# Editing a nanobody against a DUF306 protein

The target is a DUF306 domain-containing protein from Flavobacteriales.

Target sequence: MKTKYIILIVLFTGLMLSCGSTKTAINPDDKFLGDWSLIAQSTPQGDVPITMTITKNKVGGFAGSLSSMMGDFAMRNLILKAGVISCDFDVQGAIFEFKGVFSNDEFKGETLGPGQSYITNGKRKVD

Starting nanobody (numbering is sequential along each chain): QVQLVESGGGLVQAGGSLRLSCAASGNILSSYLMGWYRQTPGSQRELVATIQVKGGRFAGNTNYVDSVKGRFTISGDNAKNTVYLQMSSLKPEDTAVYYCNLLEVNPDTGKMDAYWGQGTQVTVSS

Predicted structure:
């Protein structure tokens, strides 16, 4: 009886130790890693296509960037938790904010400056 | 308050070249980006090329829409506060009104303001 329980416990523990799926949902927000095609709407430059890239840094946290014909911006103070993202970035010394919510392969958010906001929506980039 | 004065449009045969110019007058110290848009009748305006402005000088990155990469070159002349679009290997689909644009980003407030030229026609005949 003890041996059967030990074997079952070891097999069950072994599956947990092997992390049966990729990291076995150690961080459920890992599913948002990758590239996202967004559009910032109705800016002074019109609608601006943006590539959002979300990666892991070397200590296991999240890192990201926003890239467009208007420039490439690293996400600063990035928080990604429970499908909610927020960060800030610098444009010529001014601090802008970016935030939104993931829903499966869709994203709904906004890009904010002082007194200005732009709807910034999109979806996971499919190649 | 910035004013943009465009020139250099016209009629050219396919495979030919044109150089568009856009002179910026006034204070461009808050300018972040200058560039060119184009618009065909019945279509939305397309961003073509951009050049970064930093401290009133053309510096930093340039960007292009994919359809013009390798054919168009954006550049700036700091002494004249003028941006150029050198267009080579022109195709009939490049026919459009080309607009100069300047984007200001106030470094203290983050307020963005855009300035536009009146447009210059480029017509590429086959």
């Amino acid at each position: 009886m003890k041996t059967k329980y030990i074997i079952l416990i070891v097999l069950f523990t072994g599956l947990m130790l092997s992390c049966g799926s990729t990291k076995t949902a150690i961080n459920p927000d890992d599913k948002f890693l990758g590239d996202w095609s967004l559009i910032a709407q109705s800016t002074p430059q019109g609608d601006v296509p943006i590539t959002m890239t979300i990666t892991k840094n070397k200590v296991g946290g999240f890192a990201g960037s926003l890239s467009s014909m208007m420039g490439d911006f690293a996400m600063r103070n990035l928080i990604l938790k429970a499908g909610v993202i927020s960060c800030d970035f610098d444009v010529q010394g001014a601090i802008f904010e970016f935030k939104g919510v993931f829903s499966n392969d869709e994203f709904k958010g906004e890009t904010l400056g002082p007194g200005q906001s732009y709807i910034t929506n999109g979806k996971r980039k499919v190649d | 308050q910035v004013q943009l004065v465009e020139s250099g449009g016209g009629l050219v045969q396919a495979g030919g070249s044109l150089r568009l110019s856009c002179a910026a007058s006034g204070n461009i110290l808050s300018s972040y980006l200058m560039g060119w848009y184009r618009q065909t009748p019945g279509s939305q305006r397309e961003l073509v090329a951009t050049i970064q402005v930093k401290g009133g000088r053309f510096a930093g990155n340039t960007n292009y829409v994919d359809s013009v990469k390798g054919r168009f070159t954006i550049s700036g002349d700091n002494a004249k506060n003028t941006v150029y679009l050198q267009m080579s290997s022109l195709k009939p689909e490049d026919t459009a009104v080309y607009y100069c644009n300047l984007l200001e980003v106030n470094p203290d407030t983050g307020k963005m303001d855009a300035y536009w030229g009146q447009g210059t026609q480029v017509t590429v005949s086959s």

All structures and outcomes are computed rather than measured, with each effect reflecting how a structure prediction model rates the interface.

## S31V, Y32F and M112F

What happens when the binder takes S31V and Y32F in CDR1, plus M112F in CDR3? Predicted affinity decreases against the starting design, which remains the reference, the best design so far.

Originally, binder Ser31 grazes target Gln92, Tyr32 hydrogen-bonds to the backbone of target Met70, and Met112 nestles against target Pro44, Phe96 and Tyr118. Phenylalanine lacks tyrosine's hydroxyl and methionine's flexibility. Either could matter, but the model cannot place this variant reliably.

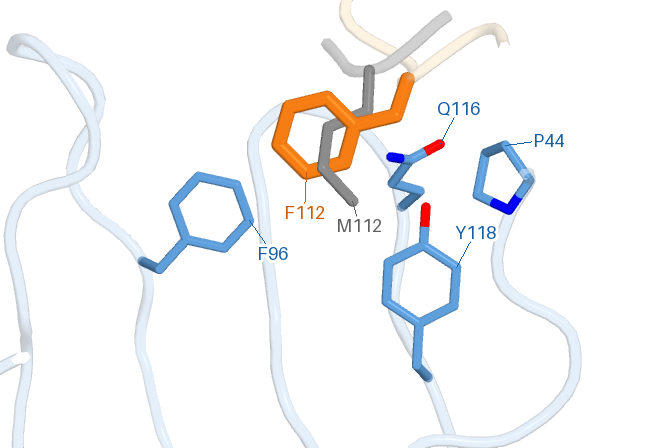
M112F beside target Pro44, Phe96, Gln116 and Tyr118, with the old side chain gray, the new one orange and target residues blue. The close-ups each come from a single predicted structure, whose polar contacts are dashed; the text follows the consensus of the predictions, so the two can differ.

## S30R, T50I and L103S

How do S30R, T50I and L103S, one in each CDR, fare together? The calculation strongly disfavors them.

In the reference, binder Ser30 makes a backbone hydrogen bond to target Gln92, Thr50 bonds to the backbone of target Met69, and Leu103 rests against target Gln45. Arginine adds bulk and charge, isoleucine's side chain cannot hydrogen-bond, and serine offers little packing surface. With the new pose uncertain, these possible costs cannot be separated.

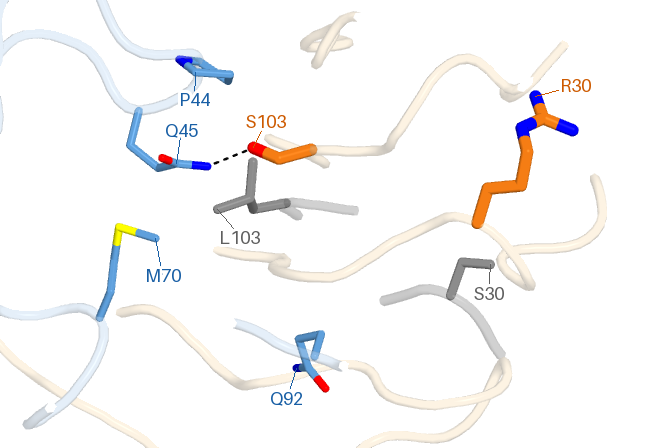
L103S and S30R with target Pro44, Gln45, Met70 and Gln92.

## Y32I

What does replacing a CDR1 ring with a branched chain, Y32I, do? Predicted affinity is about the same, and the reference stays.

Binder Tyr32 bonds to the backbone of target Met70 and lies against Met70, Val91 and Gln92, whereas Ile32 reaches only Gln92. The binder also loses the Ser30 and Thr50 hydrogen bonds and Val105's contact with target Val91. A new backbone bond from binder Val53 to Gln92 may partly compensate.

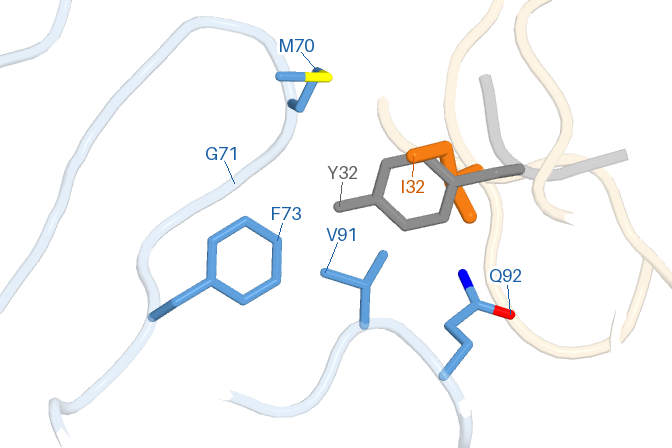
Y32I among target Met70, Phe73, Val91 and Gln92.

## T50N

Does exchanging a hydroxyl for an amide in CDR2, T50N, matter? The edit is predicted to stabilize the complex, and this variant becomes the reference.

Both Thr50 and Asn50 of the binder hydrogen-bond to the backbone of Met69, in a target loop, so the contacts alone do not explain the gain. Asparagine's polar atoms extend farther and may meet that backbone at a better distance or angle.

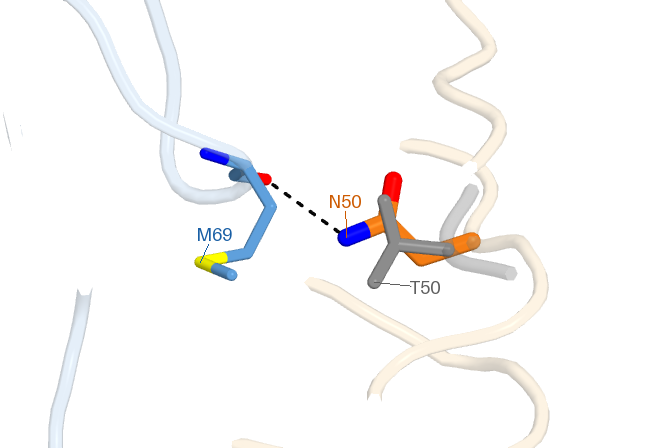
T50N next to target Met69.

## S31V

What about the CDR1 edit S31V on its own? The calculation shows no clear preference, so the reference keeps serine.

Binder Ser31 only brushes target Gln92, while Val31 makes a backbone hydrogen bond to it. That bond does not use valine's nonpolar side chain, and an extra modelled contact need not raise predicted affinity.

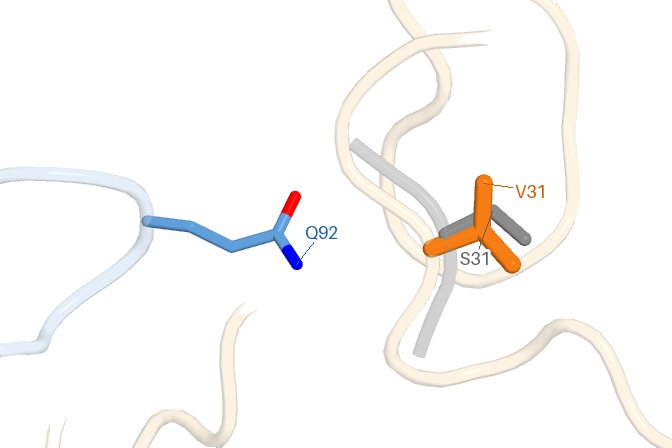
S31V next to target Gln92.

## L33F, N50T and M112N

How does the model respond to L33F in CDR1, the reversal N50T, and M112N? It finds this variant much less likely to bind.

No reliable pose emerges. Binder Leu33 had leaned on target Met70, where a ring needs more room, and N50T undoes a favored edit. Short, polar Asn112 also seems a poor partner for the target rings that Met112 covered. Any of these could contribute.

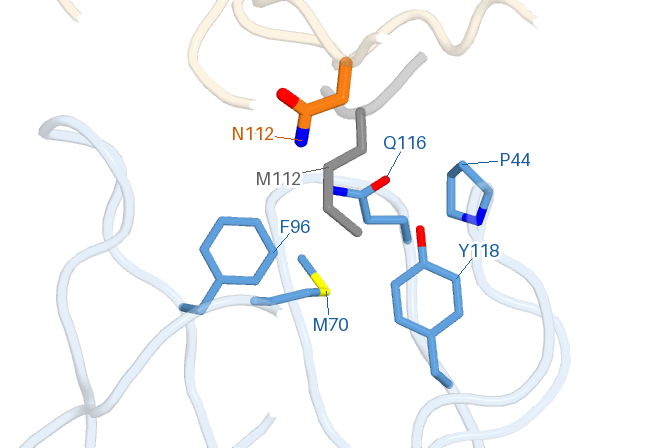
M112N, with the variant laid onto the earlier design's pose, near target Pro44, Phe96, Gln116 and Tyr118.

## S31V, T109E and G110Y

What if S31V is joined by T109E and G110Y in CDR3? Predicted affinity holds roughly level, and none of the edits is kept.

Binder Val31 merely skims target Gln92, and Glu109 loses threonine's faint contact with target Pro114. Binder Gly110's backbone bond to target Gln116 gives way to Tyr110 lying against Pro114, while binder Pro107 settles onto target Gly93 and Ala94. The added packing may simply balance the lost bond.

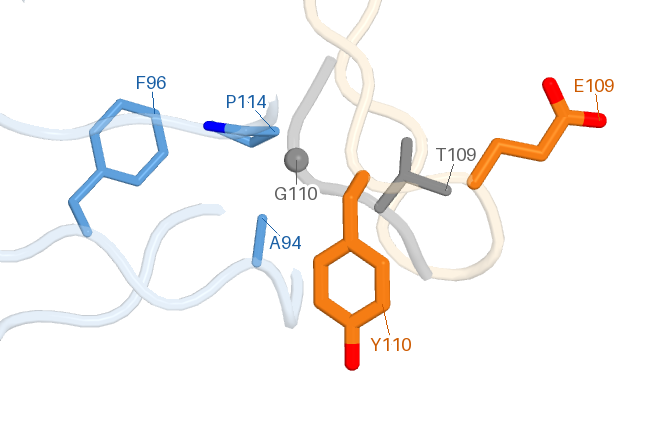
G110Y and T109E with target Ala94, Phe96 and Pro114.

## S30L, S31E and Y32F

What follows from editing consecutive CDR1 residues with S30L, S31E and Y32F? Predicted affinity decreases sharply.

In the reference, all three binder positions meet target Gln92, and Tyr32 also bonds to the backbone of target Met70. The edits remove the tyrosine hydroxyl and add bulk and a negative charge nearby. They may disturb this patch, though the variant's placement is too uncertain to show how.

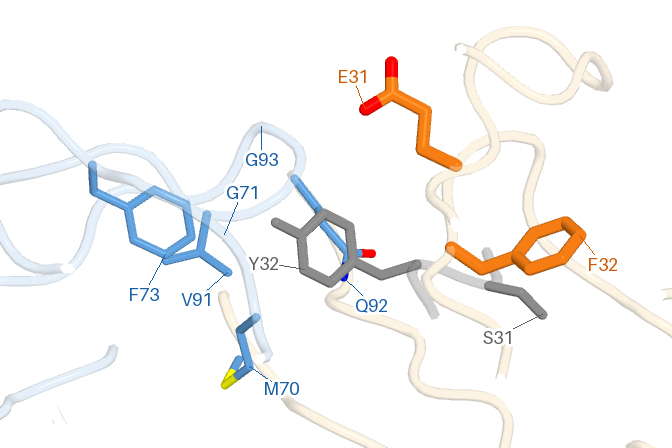
Y32F and S31E near target Met70, Phe73, Val91 and Gln92.

## L29S, S30G and Y32F

And if Y32F comes with smaller CDR1 neighbors, L29S and S30G? This set is predicted to destabilize the complex greatly.

Binder position 29 has no lasting target contact before or after. Phe32 sits against target Met70, Phe73, Val91 and Gln92 but lacks tyrosine's hydrogen bond. Binder Gly30 and Val105 both lose their backbone bonds to Gln92. Glycine may loosen the loop, and the wider nonpolar contact apparently cannot cover the losses.

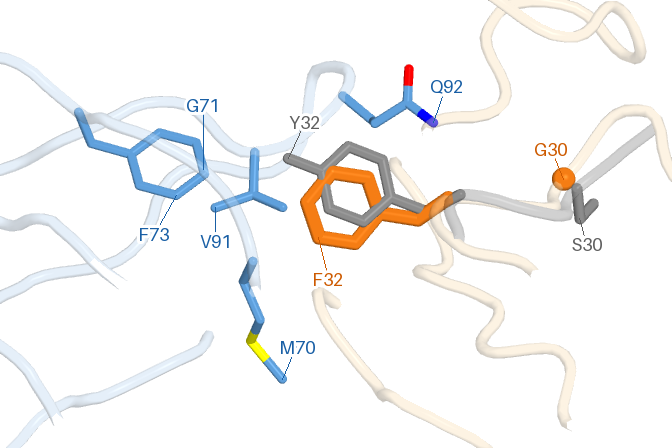
Y32F and S30G with target Met70, Phe73, Val91 and Gln92.

## P107Y

What is the effect of P107Y alone, in CDR3? The variant is heavily disfavored by the calculation.

Binder Pro107 lightly meets target Gln92, Gly93 and Ala94, whereas Tyr107 presses on Gln92. That glutamine changes partners, gaining binder Val53 and Lys54 but losing its backbone bonds from Ser30 and Val105. Val105 also leaves target Val91. The neutral Y32I variant has a similar shift yet keeps the Val105 bond, suggesting that this bond matters and that rigid proline helps position it.

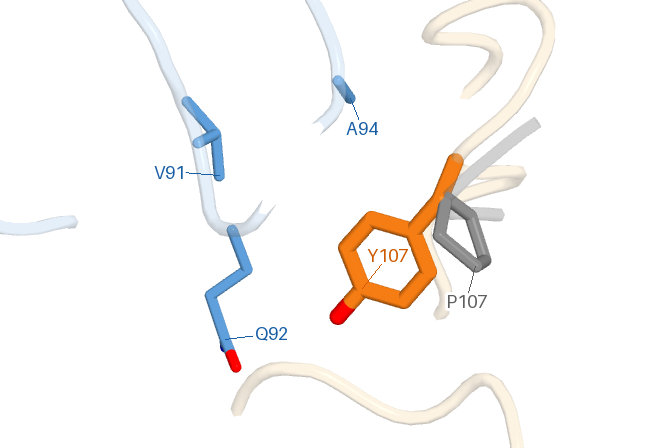
P107Y beside target Val91, Gln92 and Ala94.

## S30Y, V53K and G110Y

Where do S30Y in CDR1, V53K in CDR2 and G110Y in CDR3 lead? Predicted affinity increases, and all three join T50N in the new reference.

Binder Tyr30 keeps the backbone bond to target Gln92, which Lys53, like valine, only grazes. Tyr110 trades glycine's bond to target Gln116 for contact with target Ala94, Ile95 and Pro114, and binder Pro107 closes onto target Gly93. A broad ring plausibly suits this nonpolar patch. However, G110Y also appears in a neutral variant, with narrower contact, so it cannot take the credit alone.

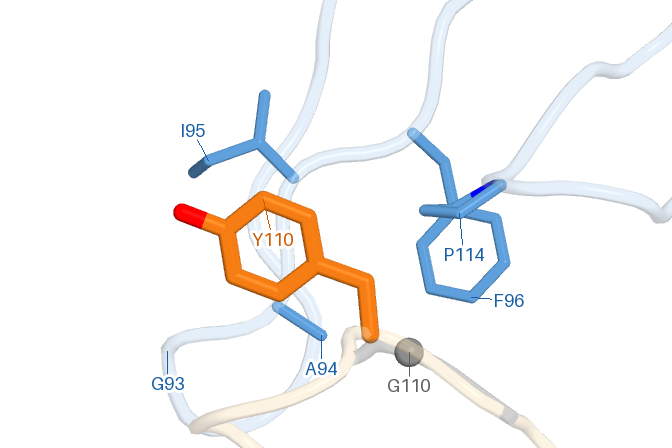
G110Y with target Gly93, Ala94, Ile95, Phe96 and Pro114.

## L33F

How does L33F behave without accompanying edits? By the model, it makes the nanobody far less likely to bind.

Binder Leu33 and Phe33 both rest against target Met70, so the contacts do not account for the drop. Perhaps the larger, flat ring fits poorly where leucine's branched chain sits comfortably. Two hydrophobic residues are not necessarily interchangeable.

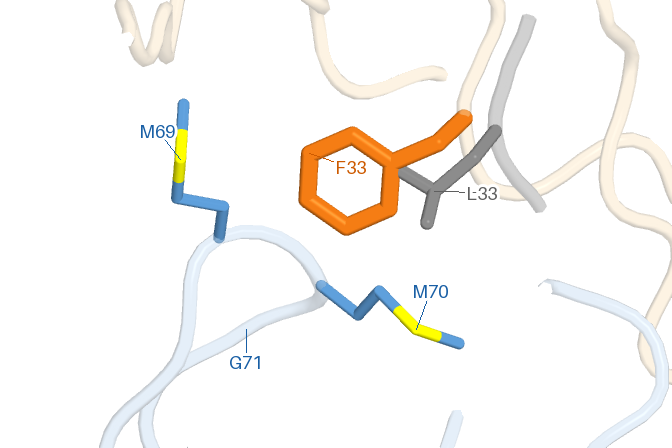
L33F beside target Met69, Met70 and Gly71.

## Y30Q, N101Q and M112N

What comes of the amide edits Y30Q in CDR1 and N101Q and M112N in CDR3? Predicted affinity falls steeply.

The reference has binder Tyr30 bonding through its backbone to target Gln92, and Asn101 bonding to target Gln45. Binder Met112 covers target Pro44, Phe96 and Tyr118 and makes a backbone bond to Gln116. Longer Gln101 might overshoot its partner, and Asn112 offers less nonpolar surface, but there is no dependable pose to test either idea.

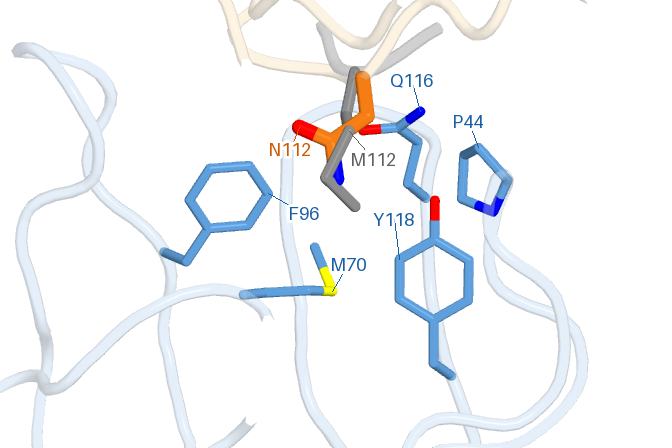
M112N, with the variant superposed on the earlier design's pose, beside target Pro44, Phe96, Gln116 and Tyr118.

## Y30H, P107H and T109Y

How does Y30H combine with the CDR3 edits P107H and T109Y? The calculation disfavors the combination by a wide margin.

Binder His107 still meets target Gly93, and Tyr109 stays at the edge of target Pro114. However, binder His30 and Val105 lose their backbone bonds to target Gln92, which bonds to Lys53 instead. Binder Met112 also slips off target Pro44 and Tyr118, so the cost may lie partly at unedited positions.

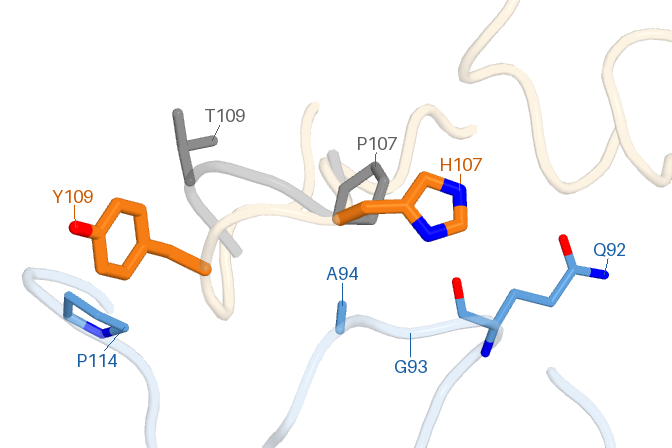
P107H and T109Y with target Gln92, Gly93, Ala94 and Pro114.

## Y30I, S31G and T109K

What do Y30I and S31G in CDR1 do alongside T109K in CDR3? They are predicted to destabilize the complex severely.

Binder Ile30 and Lys109 hold no persistent target contact, and Gly31 only skims target Gln92. The backbone bonds to Gln92 again shift from binder positions 30 and 105 to Lys53. Binder Lys111 gains contact with target Gln116, but Pro107 leaves target Gly93 and Tyr110 leaves target Ala94, suggesting that CDR3 is less well seated.

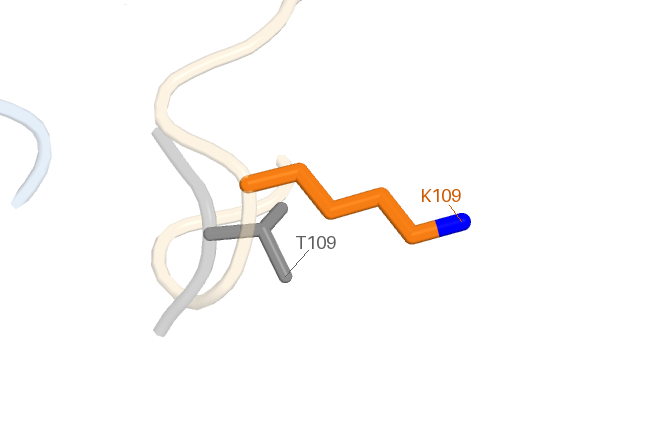
T109K, with no target residue close enough to be drawn.

## N101L, L103H and P107F

What happens with N101L, L103H and P107F, all within CDR3? The model rates binding as much less likely, and the reference stands.

The nanobody adopts a different pose. Binder Asn101 and Leu103 had engaged target Gln45; now Leu101 has no regular partner and His103 lies against target Pro49. Binder position 107 moves from target Gly93 to Ile39 and Asp47. Losing the hold on Gln45 may encourage this rearrangement.

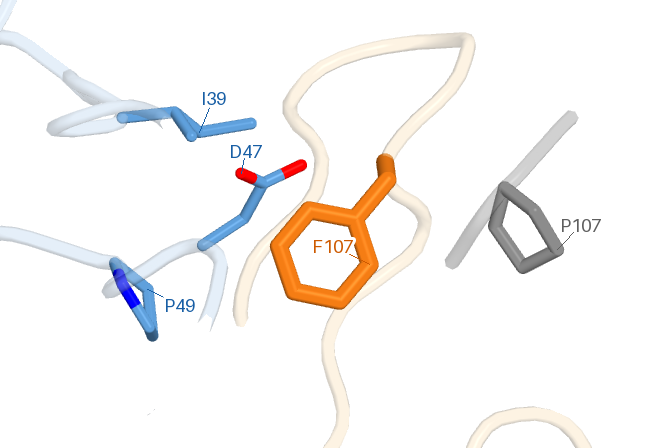
P107F, with the old binder laid onto the new pose, near target Ile39, Asp47 and Pro49.

## What this target wants from a binder

The best design carries S30Y, T50N, V53K and G110Y. The calculation strongly favors it over the start, with moderate confidence in its predicted interface.

Final sequence: QVQLVESGGGLVQAGGSLRLSCAASGNILYSYLMGWYRQTPGSQRELVANIQKKGGRFAGNTNYVDSVKGRFTISGDNAKNTVYLQMSSLKPEDTAVYYCNLLEVNPDTYKMDAYWGQGTQVTVSS

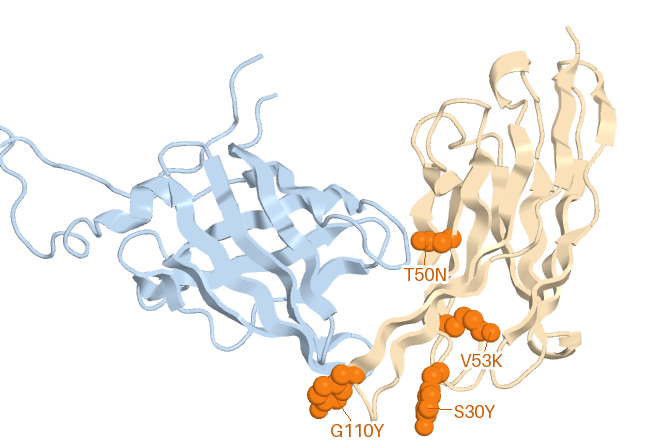
The whole final complex, with the target pale blue, the binder pale orange and side chains that differ from the start as orange spheres.

The predictions favor a binder that holds target Gln92 through the backbones of positions 30 and 105. Every variant seen to lose the Val105 bond is strongly disfavored. At target Met69 and Met70, they favor polar asparagine at binder position 50 and leucine at 33, with tyrosine or isoleucine tolerated at 32.

In CDR3, the favored design offers Asn101's amide and nonpolar Leu103 to target Gln45, and flexible, hydrophobic Met112 to target Pro44, Phe96 and Tyr118. Aromatic Tyr110 covers target Ala94, Ile95 and Pro114. These preferences are less certain because they come from combined edits.

The predictions argue most directly against phenylalanine at binder position 33 and tyrosine in place of Pro107. They also disfavor every tested combination that includes Y32F or replaces Asn101, Leu103, Pro107 or Met112. Added packing appears useful only when Val105's hold on target Gln92 survives.